The starting design was a nanobody of 122 residues, set against a cupin domain-containing protein of the (S)-ureidoglycine aminohydrolase type from Actinomycetes. All structures and binding changes described here were predicted by computation, and none was observed experimentally.

Target sequence: MNEPELAAQRLLAQDAATVPVEHTPVDARDVVEGHPTQGAQTLHVQDVVEVGVWEITSGVVEDIETEEAFVVLSGRGRIEFADGSSLALHAGTVVRLQAGDRTRWTVYETLRKLYVLLPDSAKEVTS

Starting nanobody: EVQLVESGGGLVQPGGSLTLSCAASGFTFSVSIMAWYRQAPGKKRELVAGIASGGITGYADSVKGRFTISRDNAKNSVYLQMNSLRAEDTAVYYCAASNVARGLRTNKYRYWGQGTLVTVSS

A model of the two together, with the target as the first chain:
Amino acid sequence: MNEPELAAQRLLAQDAATVPVEHTPVDARDVVEGHPTQGAQTLHVQDVVEVGVWEITSGVVEDIETEEAFVVLSGRGRIEFADGSSLALHAGTVVRLQAGDRTRWTVYETLRKLYVLLPDSAKEVTS
Amino acid sequence: EVQLVESGGGLVQPGGSLTLSCAASGFTFSVSIMAWYRQAPGKKRELVAGIASGGITGYADSVKGRFTISRDNAKNSVYLQMNSLRAEDTAVYYCAASNVARGLRTNKYRYWGQGTLVTVSS
């Protein structure tokens, strides 16, 4: 009676790499180069933690990040940070982002990531 | 031009209920994440509830079980049903939208309404 319902609660996606994601153009104010489009699909939310997939097509965009960890499922790119450091992105790359990080993403091949939003790192008052 | 217009705020006694509405225009509503935020005097603005384009919802701990967020994509509207209101729920409530569609607790809510005041007073 409840076994399929319990299984549905545990299973968020059969394959994160193929979860449908509807795209919309990246806001022109964030585009440095190209005509990238992006989208995301939330898979799960519990309290402050959220799991989902995000996808972006080739181009160069700038962003201000959330508290997050992600793994790249497919695609190729690079993230540059305000401190001058950078990371190459390919399938299997795992990255930790801090809320407020200013980034530039250079996407060479459509990049999909599985992300987990994490509690706010500025929790010296409450946590 | 993007517009988010909140309505439904007002004065209510503790234990009462209100429904807030937000009418949206100027962007593709169906793929957007929508949220309600609130800001009480002297406090930081905080997320109250969010709803993803696919309908998954999330709530702040302080409102779970009392507030329900919903959306109507045909009417480009998002709603917040607030039950069992308490004095600490007094705040200006803001409708927010994120066209980047990445997570309910995103810092990418680019579009904001002007707010509607909810006062819970005995």

Residues are numbered sequentially along each chain, without an antibody numbering scheme. In CDR1, V31 rested on target E22, and in CDR2, I56 lay across the target strand bearing T42, L43 and V45. Framework K64 formed a salt bridge with target D47. CDR3 made the broadest contact: R102, K108 and R110 paired with acidic target residues, V100 and R105 leaned on target Q38 and V48 respectively, and the backbones of G103 and L104 hydrogen-bonded to target E50.

The short version for I56→F was likely worse binding. The isoleucine had fitted against target T42, L43 and V45, whereas the phenylalanine variant could not be placed reliably on the target. A rigid ring may have suited this strand less well than a branched aliphatic chain, but there were no new contacts to judge by. The starting design remained the current lead.

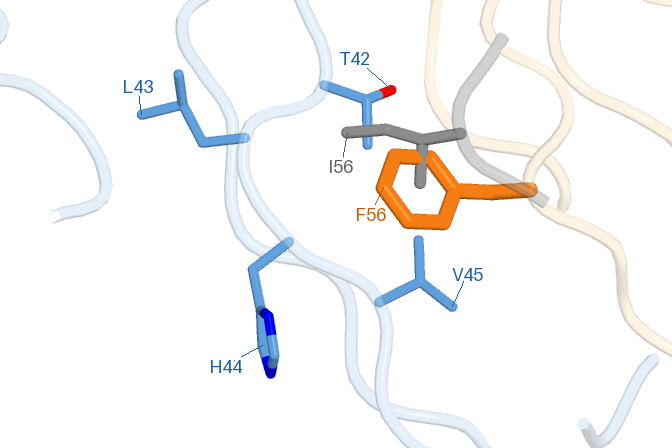
The I56→F site beside target T42, L43, H44 and V45, with the old side chain in gray, the new one in orange and target residues in blue. The close-ups each come from a single predicted structure, whose polar contacts are dashed; a bond that most other predictions lack is treated as absent in the text.

G54→N appeared beneficial to predicted binding. The CDR2 glycine had made no lasting contact, while asparagine lay against target Q41 and hydrogen-bonded both to that residue and to the backbone of T42. An amide can both donate and accept hydrogen bonds, which probably suited the exposed polar groups of this strand. The variant became the current lead.

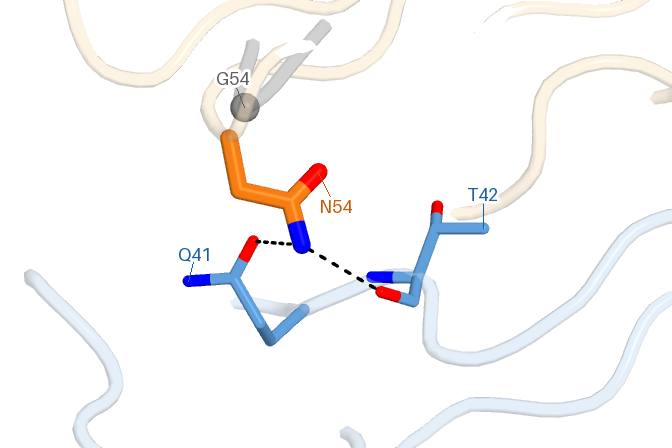
The G54→N site with target Q41 and T42.

Relative to the current lead, I56→Y was predicted to bind worse. Tyrosine kept the isoleucine's contacts with target T42 and L43, reached H44 and added a hydrogen bond to the L43 backbone. These additions did not explain the loss, although the two aromatic variants together suggested that the site preferred a more compact side chain. I56 was retained.

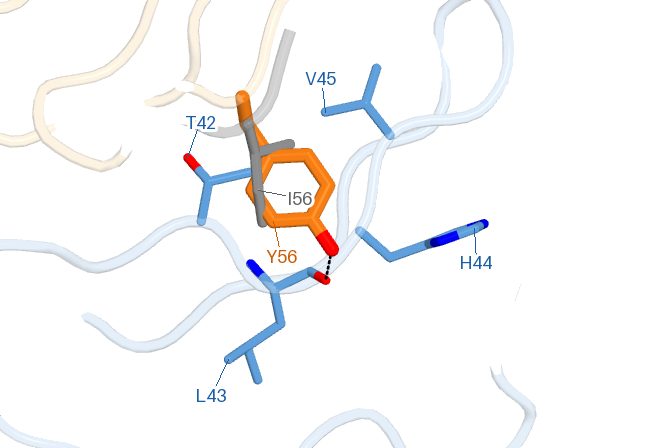
The I56→Y site with target T42, L43, H44 and V45.

For A101→P, the prediction was much better binding. The CDR3 alanine had touched target G39 and shared a backbone hydrogen bond with A40. Proline gave up that bond but lay along Q38, G39 and A40. Elsewhere, binder R105 and R110 settled against target D47 and R29 respectively, and binder R102 lost its salt bridges to target D63 and E65. The ring plausibly matched a surface left open by small target residues, and it may also have stiffened the loop in a useful shape. The mutation was carried forward with N54.

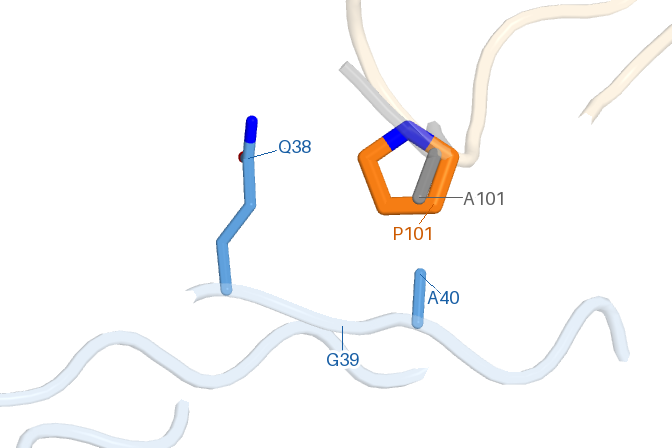
The A101→P site with target Q38, G39 and A40.

G103→D appeared severely detrimental to modelled binding. The CDR3 glycine had hydrogen-bonded through its backbone to target E50, and with aspartate no dependable binding arrangement emerged. Either the added bulk or a negative charge beside that glutamate could have been responsible. The lead kept its glycine.

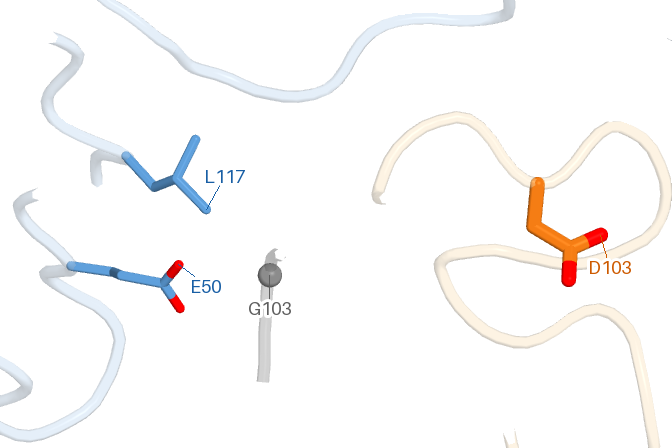
The G103→D variant laid onto the earlier design's pose, with target E50 and L117.

Compared with the current lead, R105→L was expected to bind better. The CDR3 arginine had rested on target D47 and hydrogen-bonded to its backbone. Leucine lost that bond but covered both D47 and V48 in the same target loop, while binder T106 gained contact with V48 and binder N99 with target D27. Burying nonpolar surface against the valine probably outweighed the lost polar interaction. L105 joined N54 and P101 in the current lead.

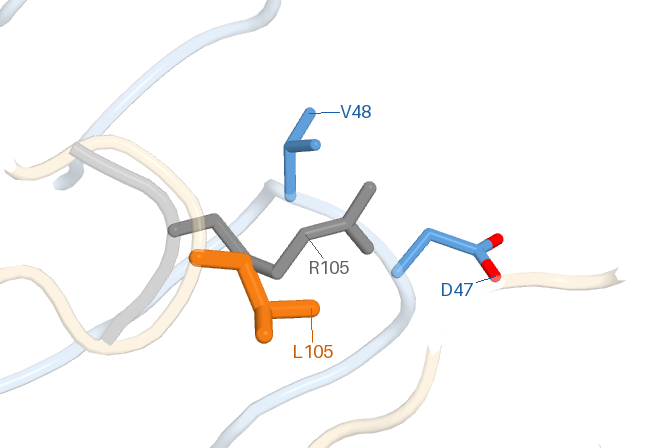
The R105→L site with target D47 and V48.

The short version for R102→V was likely no change in predicted binding. In the lead, this CDR3 arginine lay against target W54 and Y115 and formed a salt bridge with E68, but it also sat near the positive charge of target K113. Valine kept both aromatic neighbors and added target L117. Losing an attraction may have been offset by relief from a repulsion and by the extra nonpolar contact. R102 stayed.

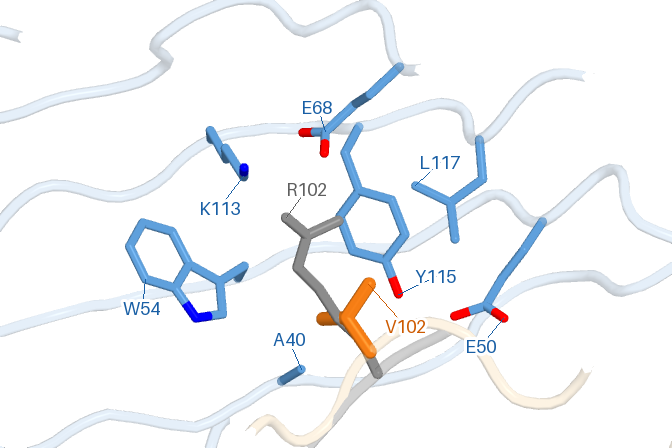
The R102→V site with target residues including W54, E68, K113, Y115 and L117.

P101→Y appeared highly detrimental to computed binding. Proline's contacts along target Q38, G39 and A40 disappeared, and tyrosine met target T24 instead. Hydrogen bonds from binder N99 to target D30 and from binder Y111 to target D27 were also lost. A site that had accepted alanine and favored proline seemed too tight for a large ring, and P101 was kept.

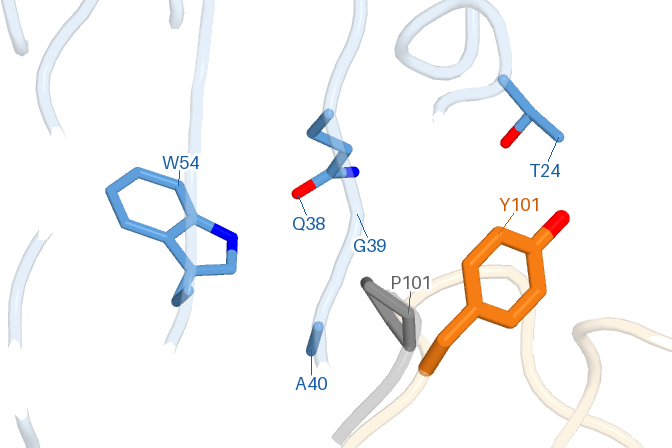
The P101→Y site with target T24, Q38, G39, A40 and W54.

Relative to the current lead, which now carried L105, a repeat of G103→D was predicted to bind far worse. This time the complex could be modelled. The backbone bond to target E50 survived and aspartate touched target L117, but its carboxylate lay close to that of E50. Binder N99 also switched its hydrogen bond from target D30 to D27. Charge repulsion was a plausible contributor, and the mutation was again set aside.

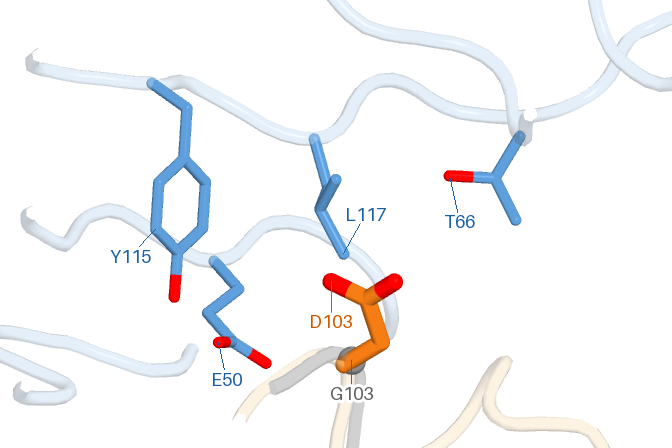
The G103→D site with target E50, T66, Y115 and L117.

For G103→H, the prediction was much worse binding. Histidine preserved the backbone bond to target E50, touched L117 and hydrogen-bonded to E68. Around it the interface shifted: binder R102 exchanged target E68 for D63, binder A52 left target T42, and binder N99 lost its bond to target D30. New contacts from binder L105 and Y111 evidently did not compensate. Since histidine is not acidic, negative charge alone could not account for the sensitivity of this position. Glycine remained.

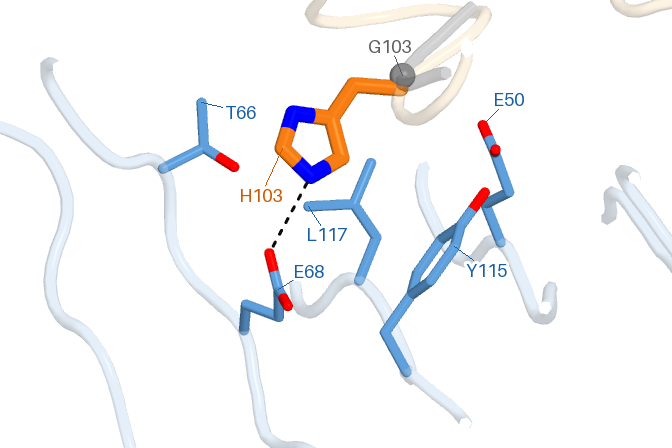
The G103→H site with target E50, T66, E68, Y115 and L117.

N54→T appeared detrimental to predicted binding. Asparagine had hydrogen-bonded to target Q41 and the T42 backbone, but threonine only grazed them. Its shorter, branched side chain probably could not reach the same partners. Although binder Y111 gained a hydrogen bond to target R29, the variant did not displace the lead.

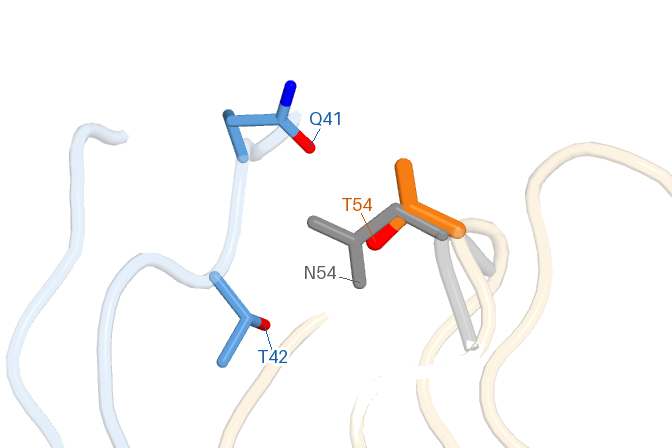
The N54→T site with target Q41 and T42.

Against the current lead, N54→D was expected to bind far worse. The variant had no reliable placement, so its contacts could not be compared with the asparagine's bonds to target Q41 and T42. Aspartate has nearly the same shape as asparagine, but it is charged and its side chain cannot normally donate a hydrogen bond. The result suggested that the neutral amide itself mattered, and N54 was kept.

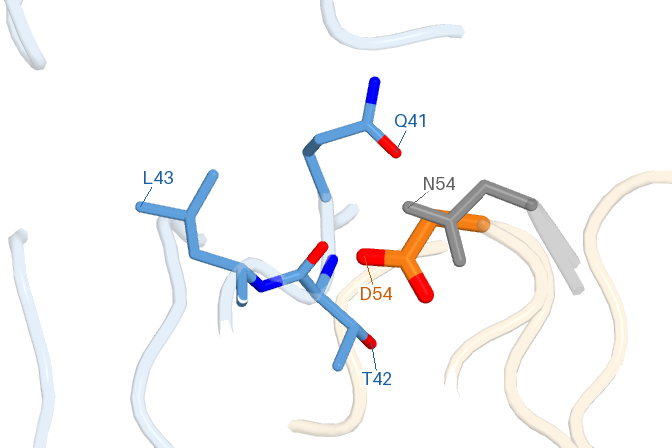
The N54→D variant laid onto the earlier design's pose, with target Q41, T42 and L43.

The short version for G103→S was much weaker predicted binding. In place of glycine's backbone bond to target E50, serine made only glancing contact with E50 and L117. Binder A52, N99 and T106 lost their respective interactions with target T42, D30 and V48. That even a small neutral side chain fared so poorly suggested that the loop needed either glycine's lack of bulk or backbone angles that other residues adopt with difficulty. The lead was unchanged.

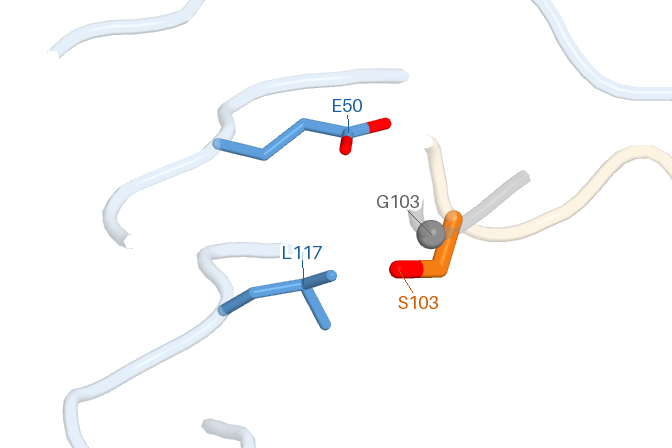
The G103→S site with target E50 and L117.

V31→I appeared unfavorable for modelled binding. At this CDR1 position both side chains rested on target loop residues E22 and T24, and binder Y111 gained a hydrogen bond to target R29. The contacts offered no explanation for the decline. Valine was retained.

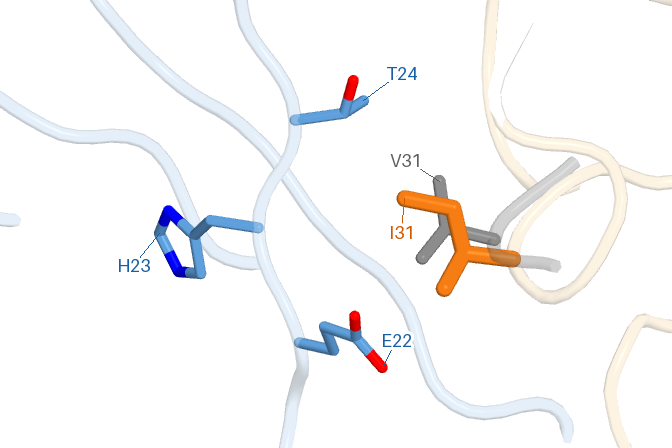
The V31→I site with target E22, H23 and T24.

Relative to the current lead, A52→G was predicted to bind worse. The CDR2 alanine had sat against target T42, and glycine made no persistent contact, though the bond from binder Y111 to target R29 appeared again. Removing the methyl group probably left a small gap or loosened the loop, and A52 stayed.

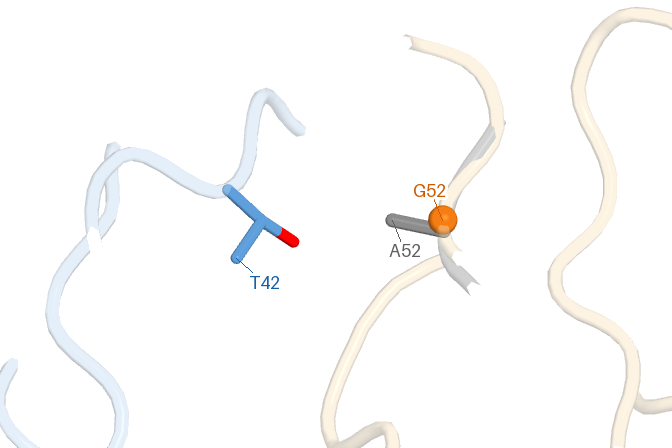
The A52→G site with target T42.

For V100→T, the prediction was essentially no change. In the lead this CDR3 valine only brushed target Q38, and the similarly shaped threonine did the same. So marginal a contact seemed indifferent to added polarity. The mutation was not carried forward.

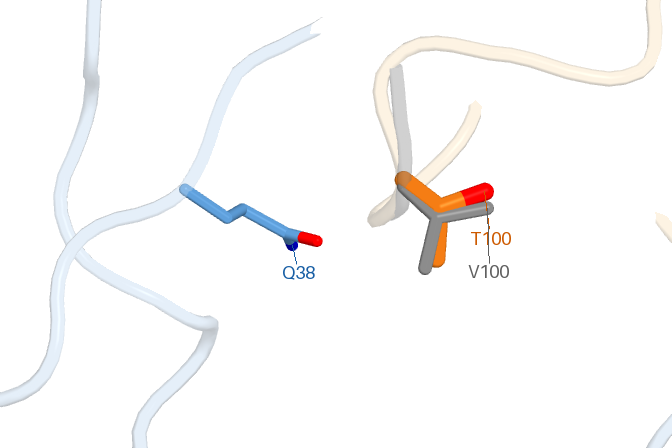
The V100→T site with target Q38.

V100→A appeared inconsequential for predicted binding. Alanine, like valine, merely skirted target Q38, and a new hydrogen bond from binder Y111 to target R29 brought no evident benefit. The side chain at position 100 apparently contributed little, and the lead kept valine.

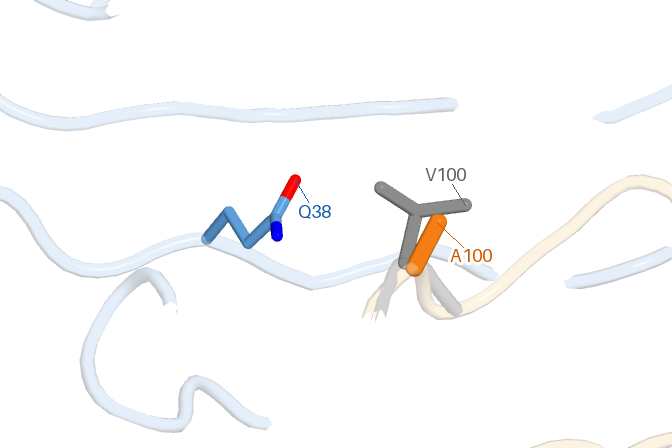
The V100→A site with target Q38.

Compared with the current lead, T28→V was expected to bind about the same. Neither residue at this CDR1 position made more than slight contact with target T24, so exchanging a hydroxyl for a methyl probably altered little at the rim of the interface. T28 remained.

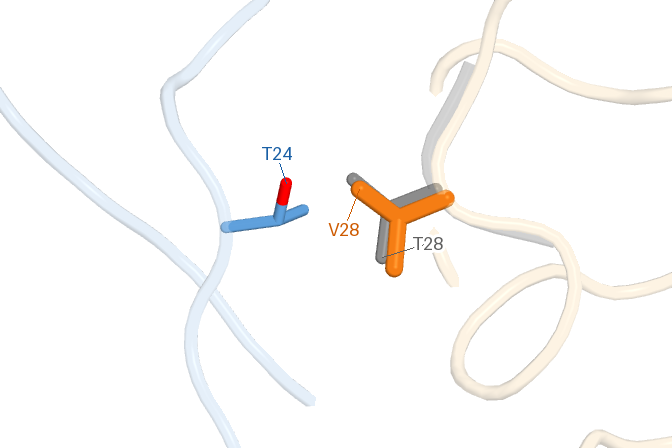
The T28→V site with target T24.

The best design overall was G54→N + A101→P + R105→L. It was predicted to bind far better than the starting nanobody, and its interface was modelled with confidence.

Final nanobody: EVQLVESGGGLVQPGGSLTLSCAASGFTFSVSIMAWYRQAPGKKRELVAGIASNGITGYADSVKGRFTISRDNAKNSVYLQMNSLRAEDTAVYYCAASNVPRGLLTNKYRYWGQGTLVTVSS

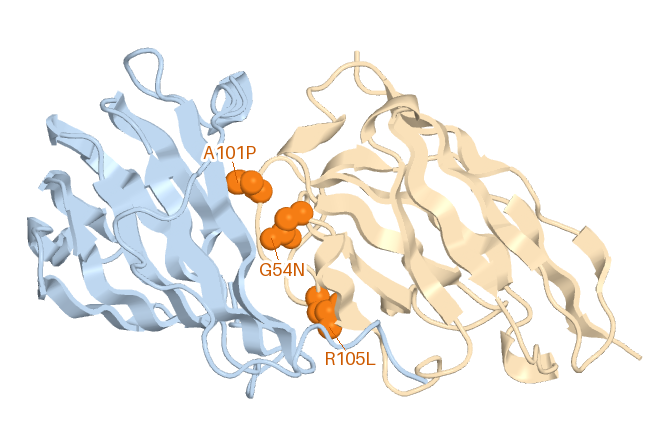
The whole final complex, with the target in pale blue, the binder in pale orange and the side chains that differ from the start as orange spheres.

The predictions favored a binder that followed the target strand from Q38 to V45 with compact side chains. On the binder, this meant proline at 101 against target Q38 to A40, alanine at 52 against T42, a neutral amide at 54 bonding to Q41 and the T42 backbone, and isoleucine at 56 across T42, L43 and V45. They also favored glycine at binder position 103, whose backbone joined that of L104 in bonding to target E50, along with leucine at 105 beside target D47 and V48, and valine at 31 on target E22 and T24.

Polar contacts surrounded these positions, from binder K64 to target D47 and from binder N99, R110 and Y111 to the target's D27 and D30 region, although no variant tested them directly. Binder positions 28 and 100 tolerated the small replacements tried, and 102 accepted either arginine or valine against target W54 and Y115. The predictions weighed most heavily against any of the side chains tried at 103, tyrosine at 101 and aspartate at 54. They also disfavored aromatic rings at 56, threonine at 54, isoleucine at 31 and loss of the methyl group at 52.